User: What chemical problem does DsrH, a sulfur relay protein from Methanobacterium subterraneum, pose for a 76-residue minibinder?

Target: MHIGLILTKSPSESGFKTFIDFAQLYISNNQISIYLVGNGIYGARKNYKNQDLETIFKNSRVHVYGNDLNARGIQDGQIKDGLTVFEHYDNLVMDIMENFDQVVSF

Starting binder: MKISLAEAFMIILDLALDHPEAFPILLSYLKKLPPPTRKSIIRGLIKAIDESDEPDDPEIAYHKREYRREFEKMLQ

Backbone model:
């Protein structure tokens, strides 16, 4: 299955742990796309260390919303390698409407 | 596609409450639907707005009112 995960929570919020637990169950047998928006973009920062998150990102297609990075003063050099910065919601909406078999938001 | 069309639109509405730049895109997808399907989905979206009973911050409340107004226009 192609599963879309939308993360809005920072690492300090309880929804972040729920996201980690959910993603770990599905990354080995499914195609996973992750959209980091709102406070979820804090998981993309290079200075945030989490081994479970590293495993999840390595096995997923990860997108980070550029407008949310800019609003928080985070530059492209300050995000983890291998993540895609997107500038418009068009791709996320298209994925939800046309490509994802399941969508979960945290 | 395994999520229903109605579920997809509700997820996008929820995103648009926090991220209003998603709302015009939601409208563009609604306009592509056959009229009976479009009206059925819009009624569901209005119902979701009306049944949301959490206290909202002013920005979310504003978006709910504006989006509801646009949805009502499309039912005409």
């Amino acid at each position: 299955m192609h599963i879309g995960l939308i993360l809005t929570k920072s690492p300090s919020e309880s929804g972040f742990k729920t996201f980690i637990d959910f993603a770990q169950l599905y990354i080995s047998n499914n195609q996973i796309s992750i959209y980091l928006v709102g406070n979820g973009i804090y998981g993309a920062r290079k200075n945030y260390k989490n081994q479970d998150l590293e495993t999840i990102f390595k096995n997923s297609r990860v997108h980070v919303y550029g407008n949310d990075l800019n609003a928080r003063g985070i530059q492209d050099g300050q995000i983890k390698d291998g993540l895609t910065v997107f500038e418009h919601y068009d791709n996320l909406v298209m994925d939800i409407m046309e490509n994802f078999d399941q969508v979960v938001s945290f | 596609m395994k999520i229903s069309l109605a579920e997809a639109f509700m997820i996008i509405l929820d995103l648009a409450l926090d991220h209003p730049e998603a709302f015009p895109i939601l409208l563009s997808y609604l306009k592509k639907l056959p009229p009976p399907t479009r009206k059925s989905i819009i009624r569901g979206l209005i119902k979701a707005i009306d049944e949301s009973d959490e206290p909202d911050d002013p920005e979310i409340a504003y978006h709910k009112r504006e989006y509801r107004r646009e949805f009502e226009k499309m039912l005409q």

Model: The site mixes greasy methionine and aliphatic side chains with tyrosines and acidic groups. A binder has to cover the nonpolar surface while leaving polar groups with partners or access to water. Every structure and outcome here reflects a computational prediction of the interface, with no laboratory measurement behind it. Each mutant is compared with the parent, meaning the best binder so far.

User: What happens with A8V, L15F and I25L together?

Model: In binder helix 1, Ala8 grazes target Ile96 and Met97, and Leu15 meets target Ile6 and Leu92. In helix 2, Ile25 rests on target Tyr89, Asp90 and Val93. The combination is predicted to be severely damaging, with no reliable bound arrangement. Crowding is plausible, but no single mutation can be blamed.

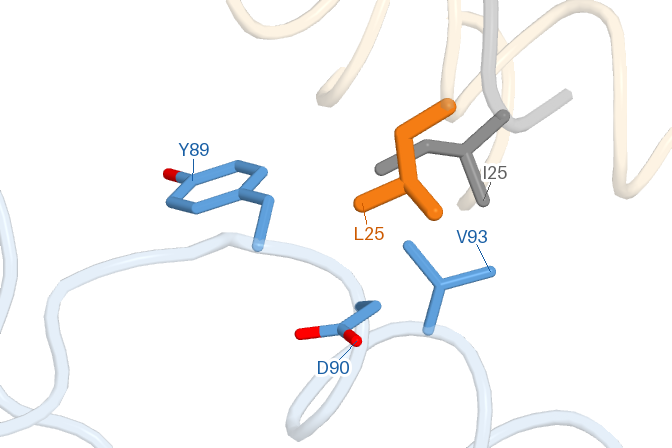
I25L beside target Tyr89, Asp90 and Val93, with the old side chain gray, the new one orange and target residues blue. Throughout, dashed lines are the polar contacts of just the one model drawn; some don't hold up in repeat predictions, and the text doesn't count them.

User: And Y29V?

Model: Binder Tyr29, in helix 2, lies against target Val93 and Met97 and hydrogen-bonds to target Glu98. Predicted affinity decreases sharply, and the binder's placement becomes uncertain. Valine lacks the hydroxyl and is probably too short to cover this patch.

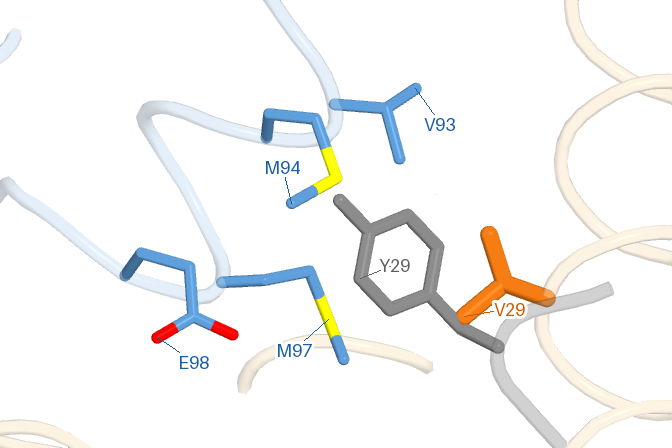
Y29V with target Val93, Met94, Met97 and Glu98.

User: What about I3K?

Model: Ile3, in the binder's N-terminal loop, touches target Gln102 and shares a backbone hydrogen bond with target Asp101. Predicted affinity increases greatly, and this mutant becomes the parent. Lys3 keeps that bond, lies along target Ile96 and Val103, and hydrogen-bonds to the backbone of target Ile96 and Phe100. Binder Met1 also gains a backbone hydrogen bond to target Gln102. Lysine's carbon chain likely covers nonpolar surface while its amine satisfies carbonyls near the target helix's end.

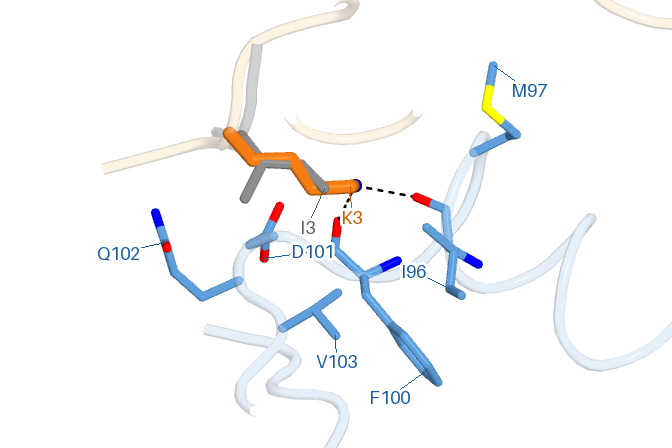
I3K with target Ile96, Phe100, Asp101 and Val103.

User: How does I25V fare?

Model: Binder Ile25 contacts target Tyr89, Asp90 and Val93. The mutation is predicted to be tolerated, but is not carried forward. Valine retains target Asp90 and Val93, and binder Lys2 now touches target Asp101. Reaching the tyrosine from here seems dispensable.

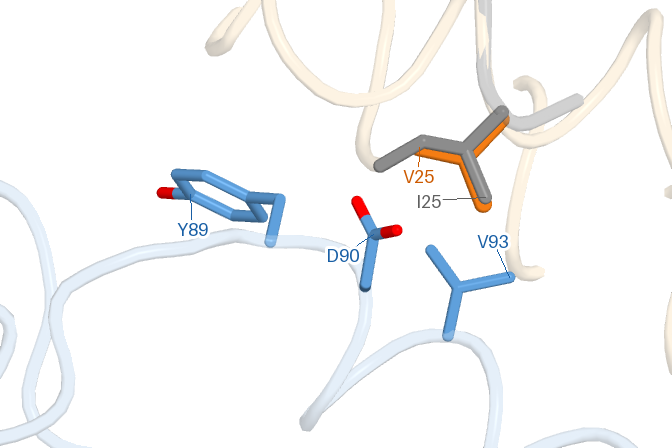
I25V with target Tyr89, Asp90 and Val93.

User: What do A8G, A22E and I25H do together?

Model: Binder Ala8 skims target Ile96 and Met97, Ala22 in helix 2 meets target Tyr89, and binder Ile25 spans target Tyr89, Asp90 and Val93. Predicted affinity decreases steeply. The binder shifts: its Glu22 hydrogen-bonds to target Tyr65 and the Tyr89 backbone, and its His25 to target Asp90, while its Lys3 loses target Ile96. The new bonds apparently cannot repay the disrupted fit, though individual effects are unresolved.

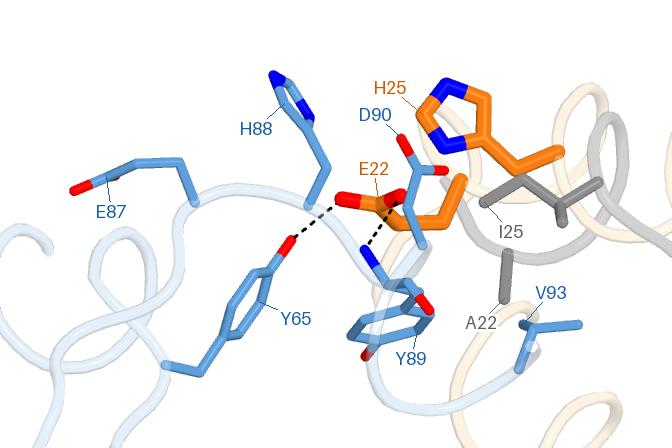
A22E and I25H with target Tyr65, His88, Tyr89 and Asp90.

User: And L15M?

Model: In this parent, Leu15 touches target Ile6, Tyr89 and Leu92. Predicted affinity is about unchanged, and the parent stays. Methionine trades target Ile6 for Ile96, suggesting that a flexible chain of similar size fills the space comparably.

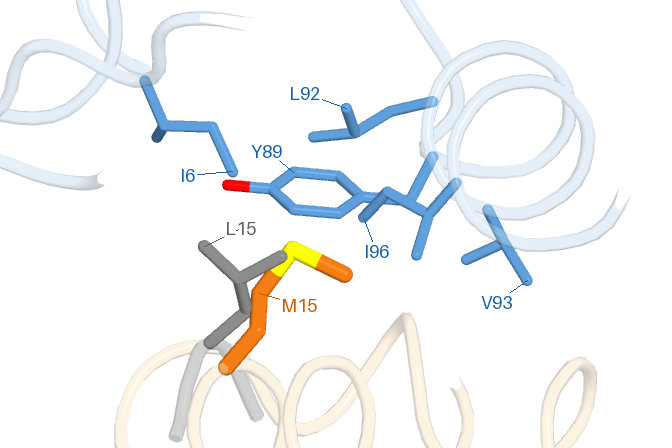
L15M with target Ile6, Tyr89, Leu92 and Ile96.

User: What about F9W?

Model: Phe9, in binder helix 1, leans on target Met97. Tryptophan is predicted to be very damaging. It keeps that contact, but binder Lys3 and Ile11 lose their packing against target Ile96, and binder Met1 loses its hydrogen bond. The larger ring may unsettle the neighbouring fit.

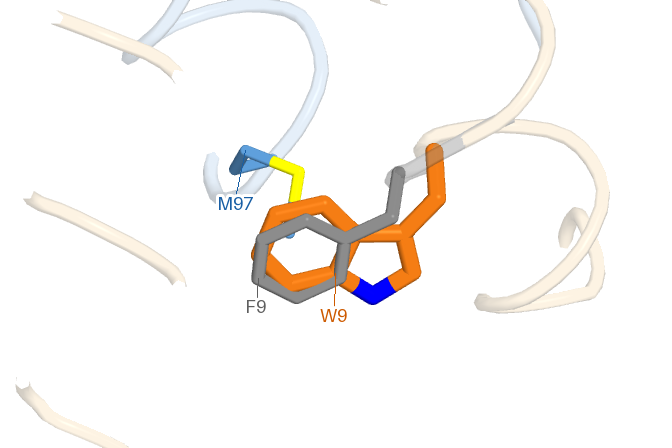
F9W with target Met97.

User: Suppose M1F, K3R and E21R are combined.

Model: Binder Met1 bonds to target Gln102, and binder Lys3 to target Ile96, Phe100 and Asp101. Glu21, in binder helix 2, hydrogen-bonds to target Tyr65 and touches target Tyr89. Predicted affinity decreases greatly, and no dependable complex emerges. Arginine might fit lysine's niche poorly, but any of these mutations could be responsible.

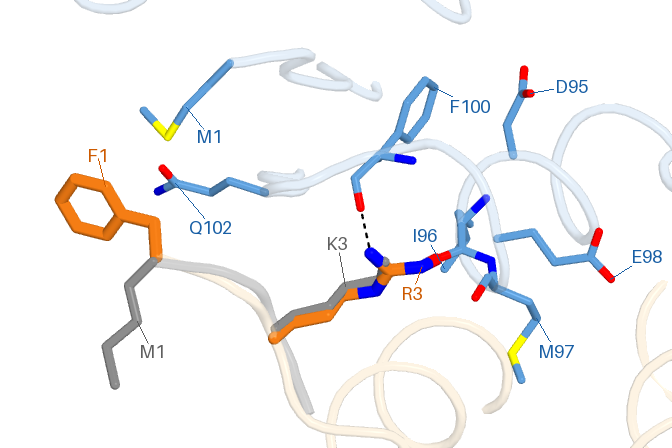
K3R and M1F with target Ile96, Phe100 and Gln102.

User: How about L15V?

Model: Binder Leu15 reaches target Ile6, Tyr89 and Leu92. The mutation is predicted to be damaging. Valine retains only the tyrosine, and binder Met1 and Tyr29 lose their hydrogen bonds. Unlike leucine or methionine, it seems too short to reach target Leu92.

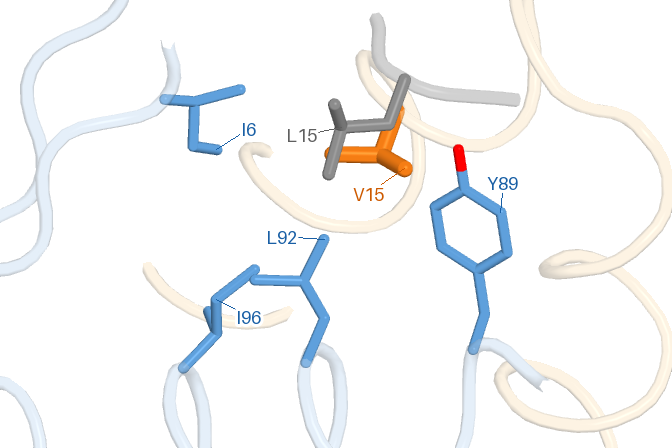
L15V with target Ile6, Tyr89 and Leu92.

User: And E21F?

Model: Binder Glu21 bonds to target Tyr65 and rests against target Tyr89. Predicted affinity decreases. Phenylalanine only brushes those tyrosines and target Asn67, so it probably surrenders a hydrogen bond without supplying useful packing.

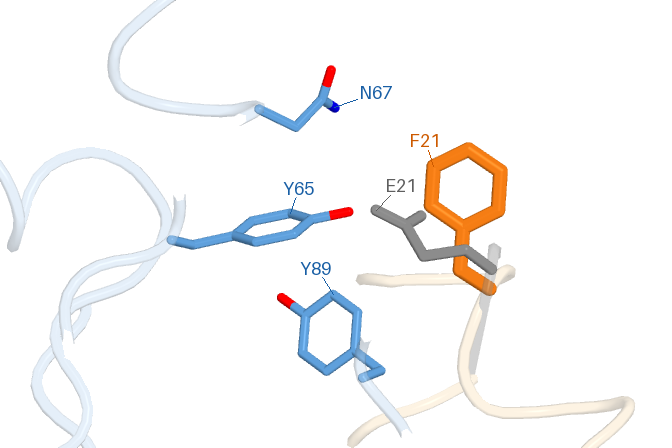
E21F with target Tyr65, Asn67 and Tyr89.

User: What does K73A do?

Model: Lys73, in binder helix 4, has no lasting contact with the target. The mutation is predicted to be advantageous and joins the parent. Alanine makes no steady contact either, but binder Lys2 now meets target Asp101, and binder His19 meets target Val37 and Tyr65. The effect is presumably indirect, and the contacts do not reveal its cause.

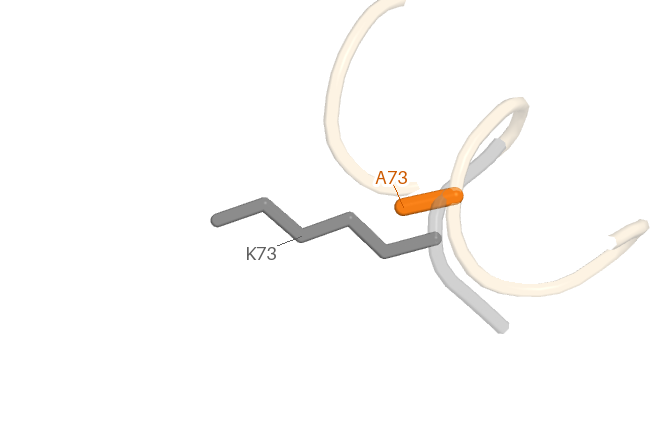
K73A, with no target residue near enough to draw.

User: And M1H?

Model: Binder Met1 uses its backbone to bond to target Gln102. Histidine is predicted to be damaging. That bond survives, but binder Leu15 loses target Ile6, and binder His19 loses target Val37 and Tyr65. Why a terminal side chain affects those contacts is unclear.

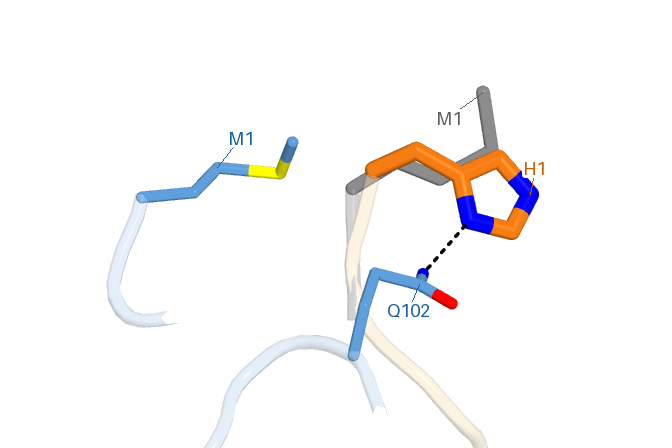
M1H with the target's own Met1 and Gln102.

User: What about K3P?

Model: Binder Lys3 bonds to the backbone of target Ile96, Phe100 and Asp101 and covers target Val103. Predicted affinity decreases sharply. Proline holds no steady contact, and binder Met1 loses its bond. Having neither a backbone NH nor a side-chain amine, proline likely cannot anchor this loop.

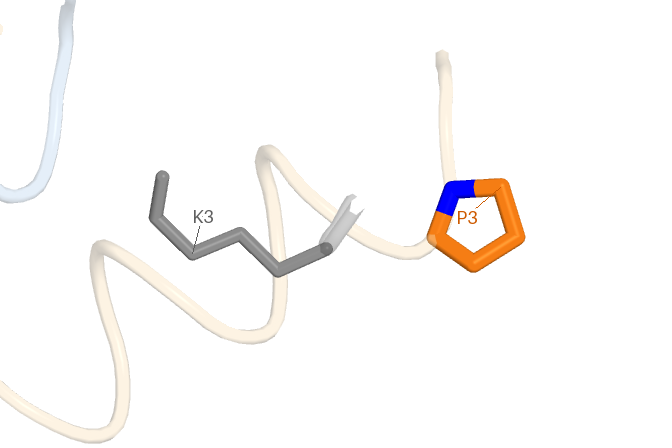
K3P, with the old binder laid onto the new pose and no target residue near enough to draw.

User: How do F9Y, E21K and Y29L fare together?

Model: Binder Phe9 touches target Met97, binder Glu21 engages target Tyr65 and Tyr89, and binder Tyr29 meets target Val93, Met97 and Glu98. The set is predicted to be severely damaging, leaving no trustworthy pose. That echoes Y29V, although the other mutations may contribute.

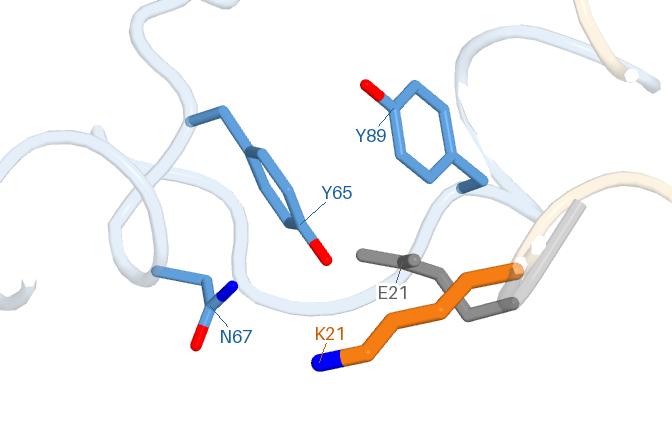
E21K with target Tyr65, Asn67 and Tyr89.

User: And M1I, E21V and I25L?

Model: Binder Met1 bonds to target Gln102 and binder Glu21 to target Tyr65, while binder Ile25 covers target Tyr89, Asp90 and Val93. The combination is predicted to be tolerated, without replacing the parent. Ile1 keeps the backbone bond, Val21 touches target Tyr89, and Leu25 retains target Asp90 and Val93. The glutamate's hydrogen bond thus seems dispensable in this setting, perhaps because packing persists.

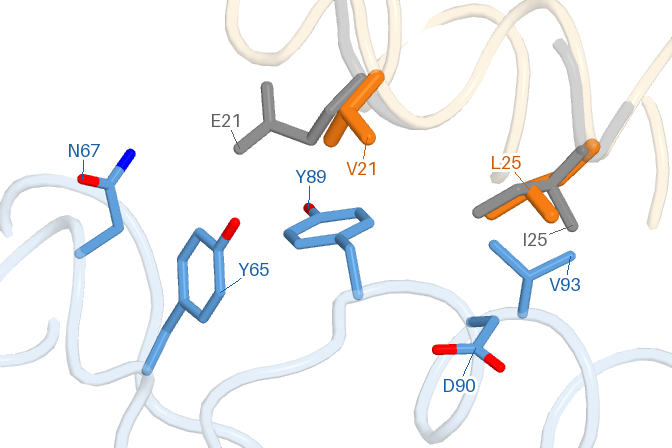
I25L and E21V with target Tyr65, Tyr89, Asp90 and Val93.

User: What about L15Q, D53E and Y62R?

Model: Binder Leu15 sits against target Ile6, Tyr89 and Leu92. The binder's Asp53, in a loop, and Tyr62, in helix 4, make no stable target contact. Predicted affinity increases, and all three mutations enter the parent. Gln15 still touches target Ile6 and Leu92 and now hydrogen-bonds to target Tyr89, while the other two remain off the interface. Binder Ile11 regains target Ile96. Glutamine may combine reach with a useful polar tip, but its contribution is not isolated.

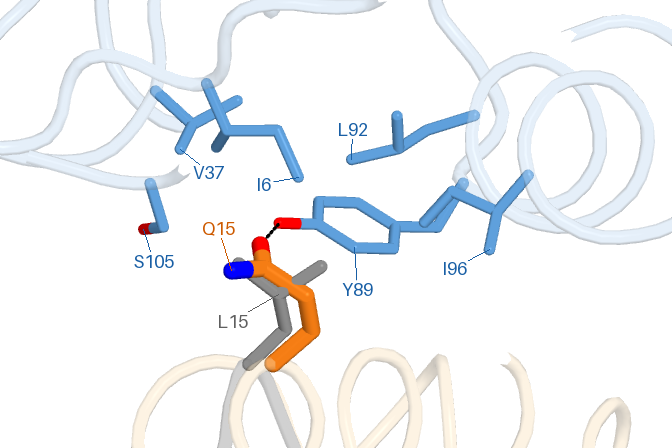
L15Q with target Ile6, Tyr89 and Leu92.

User: And A8E?

Model: Binder Ala8 lies just within reach of target Ile96 and Met97. Glutamate is predicted to be highly damaging. It presses against both, while binder Lys3 and Ile11 lose their packing against target Ile96. A larger, charged group probably suits this tight, greasy spot poorly.

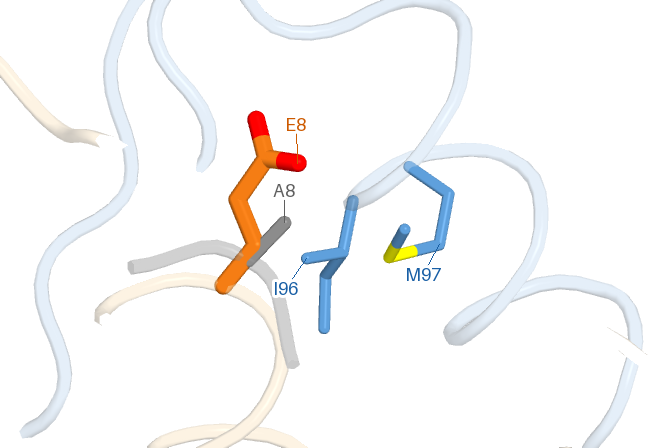
A8E with target Ile96 and Met97.

User: What does H19I do?

Model: His19, in the loop after binder helix 1, nestles among target Val37, Tyr65, Asp68 and Tyr89, hydrogen-bonding to the latter two. Predicted affinity decreases greatly. Isoleucine keeps only packing with target Val37 and Tyr89, suggesting that this pocket needs polar partners as well as bulk.

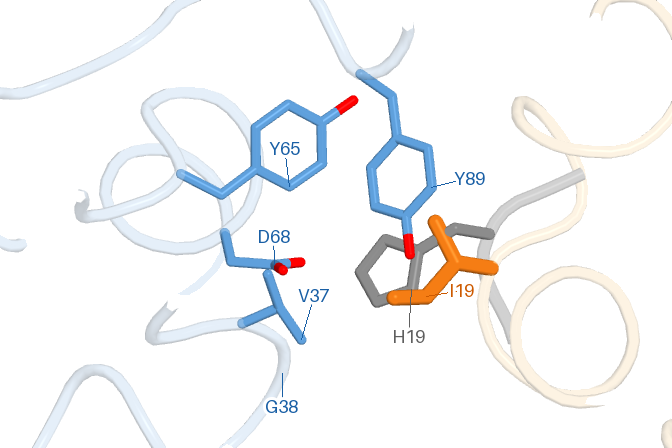
H19I with target Val37, Tyr65, Asp68 and Tyr89.

User: How about A22R?

Model: Binder Ala22 sets its methyl group against target Tyr89. Arginine is predicted to be severely damaging, and no convincing bound structure results. There is probably too little room for a long, charged chain.

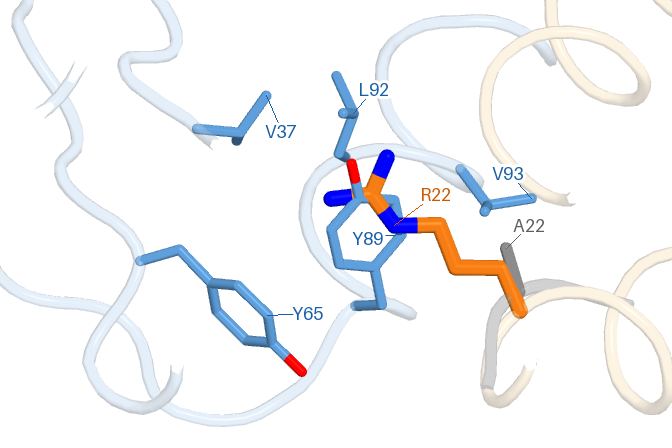
A22R laid onto the parent's pose, with target Val37, Tyr65, Tyr89, Leu92 and Val93.

User: Which design is best overall?

Model: The one carrying I3K, L15Q, D53E, Y62R and K73A. Its predicted affinity is far above that of the starting binder, and its interface is modelled with confidence.

Final binder: MKKSLAEAFMIILDQALDHPEAFPILLSYLKKLPPPTRKSIIRGLIKAIDESEEPDDPEIARHKREYRREFEAMLQ

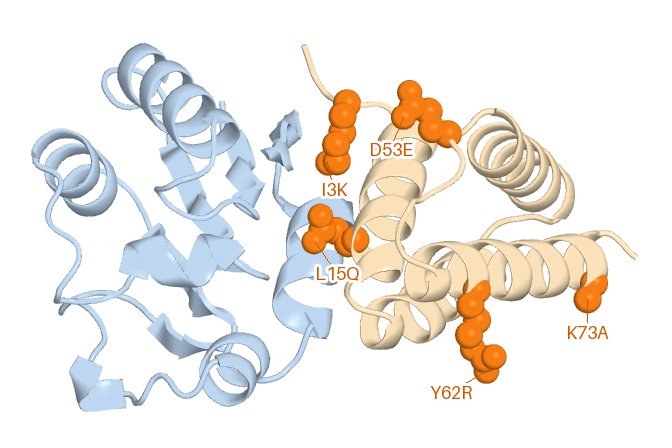
The final complex, with the target pale blue, the binder pale orange and side chains that differ from the start as orange spheres.

User: So what does this target want from a binder?

Model: The predictions favor a nonpolar centre with well-placed hydrogen bonds around it. Binder Phe9, Ile11, Ile12, Ile25 and Tyr29 cover target Val93, Ile96, Met97 and Val103. Around them, the binder does best with lysine at 3 to engage the target backbone, histidine at 19 for target Asp68 and Tyr89, and tyrosine at 29 for target Glu98.

Binder position 15 appears to need reach, which leucine, methionine and glutamine all supply. Position 25 accepts aliphatic alternatives, and position 21 suits glutamate or, in one combination, valine. Positions 8 and 22 are best left as alanine.

The predictions argue against long, charged side chains at those alanines, proline at 3, tryptophan at 9, isoleucine at 19 and valine at 29. Less strongly, they disfavor histidine at 1, valine at 15 and phenylalanine at 21.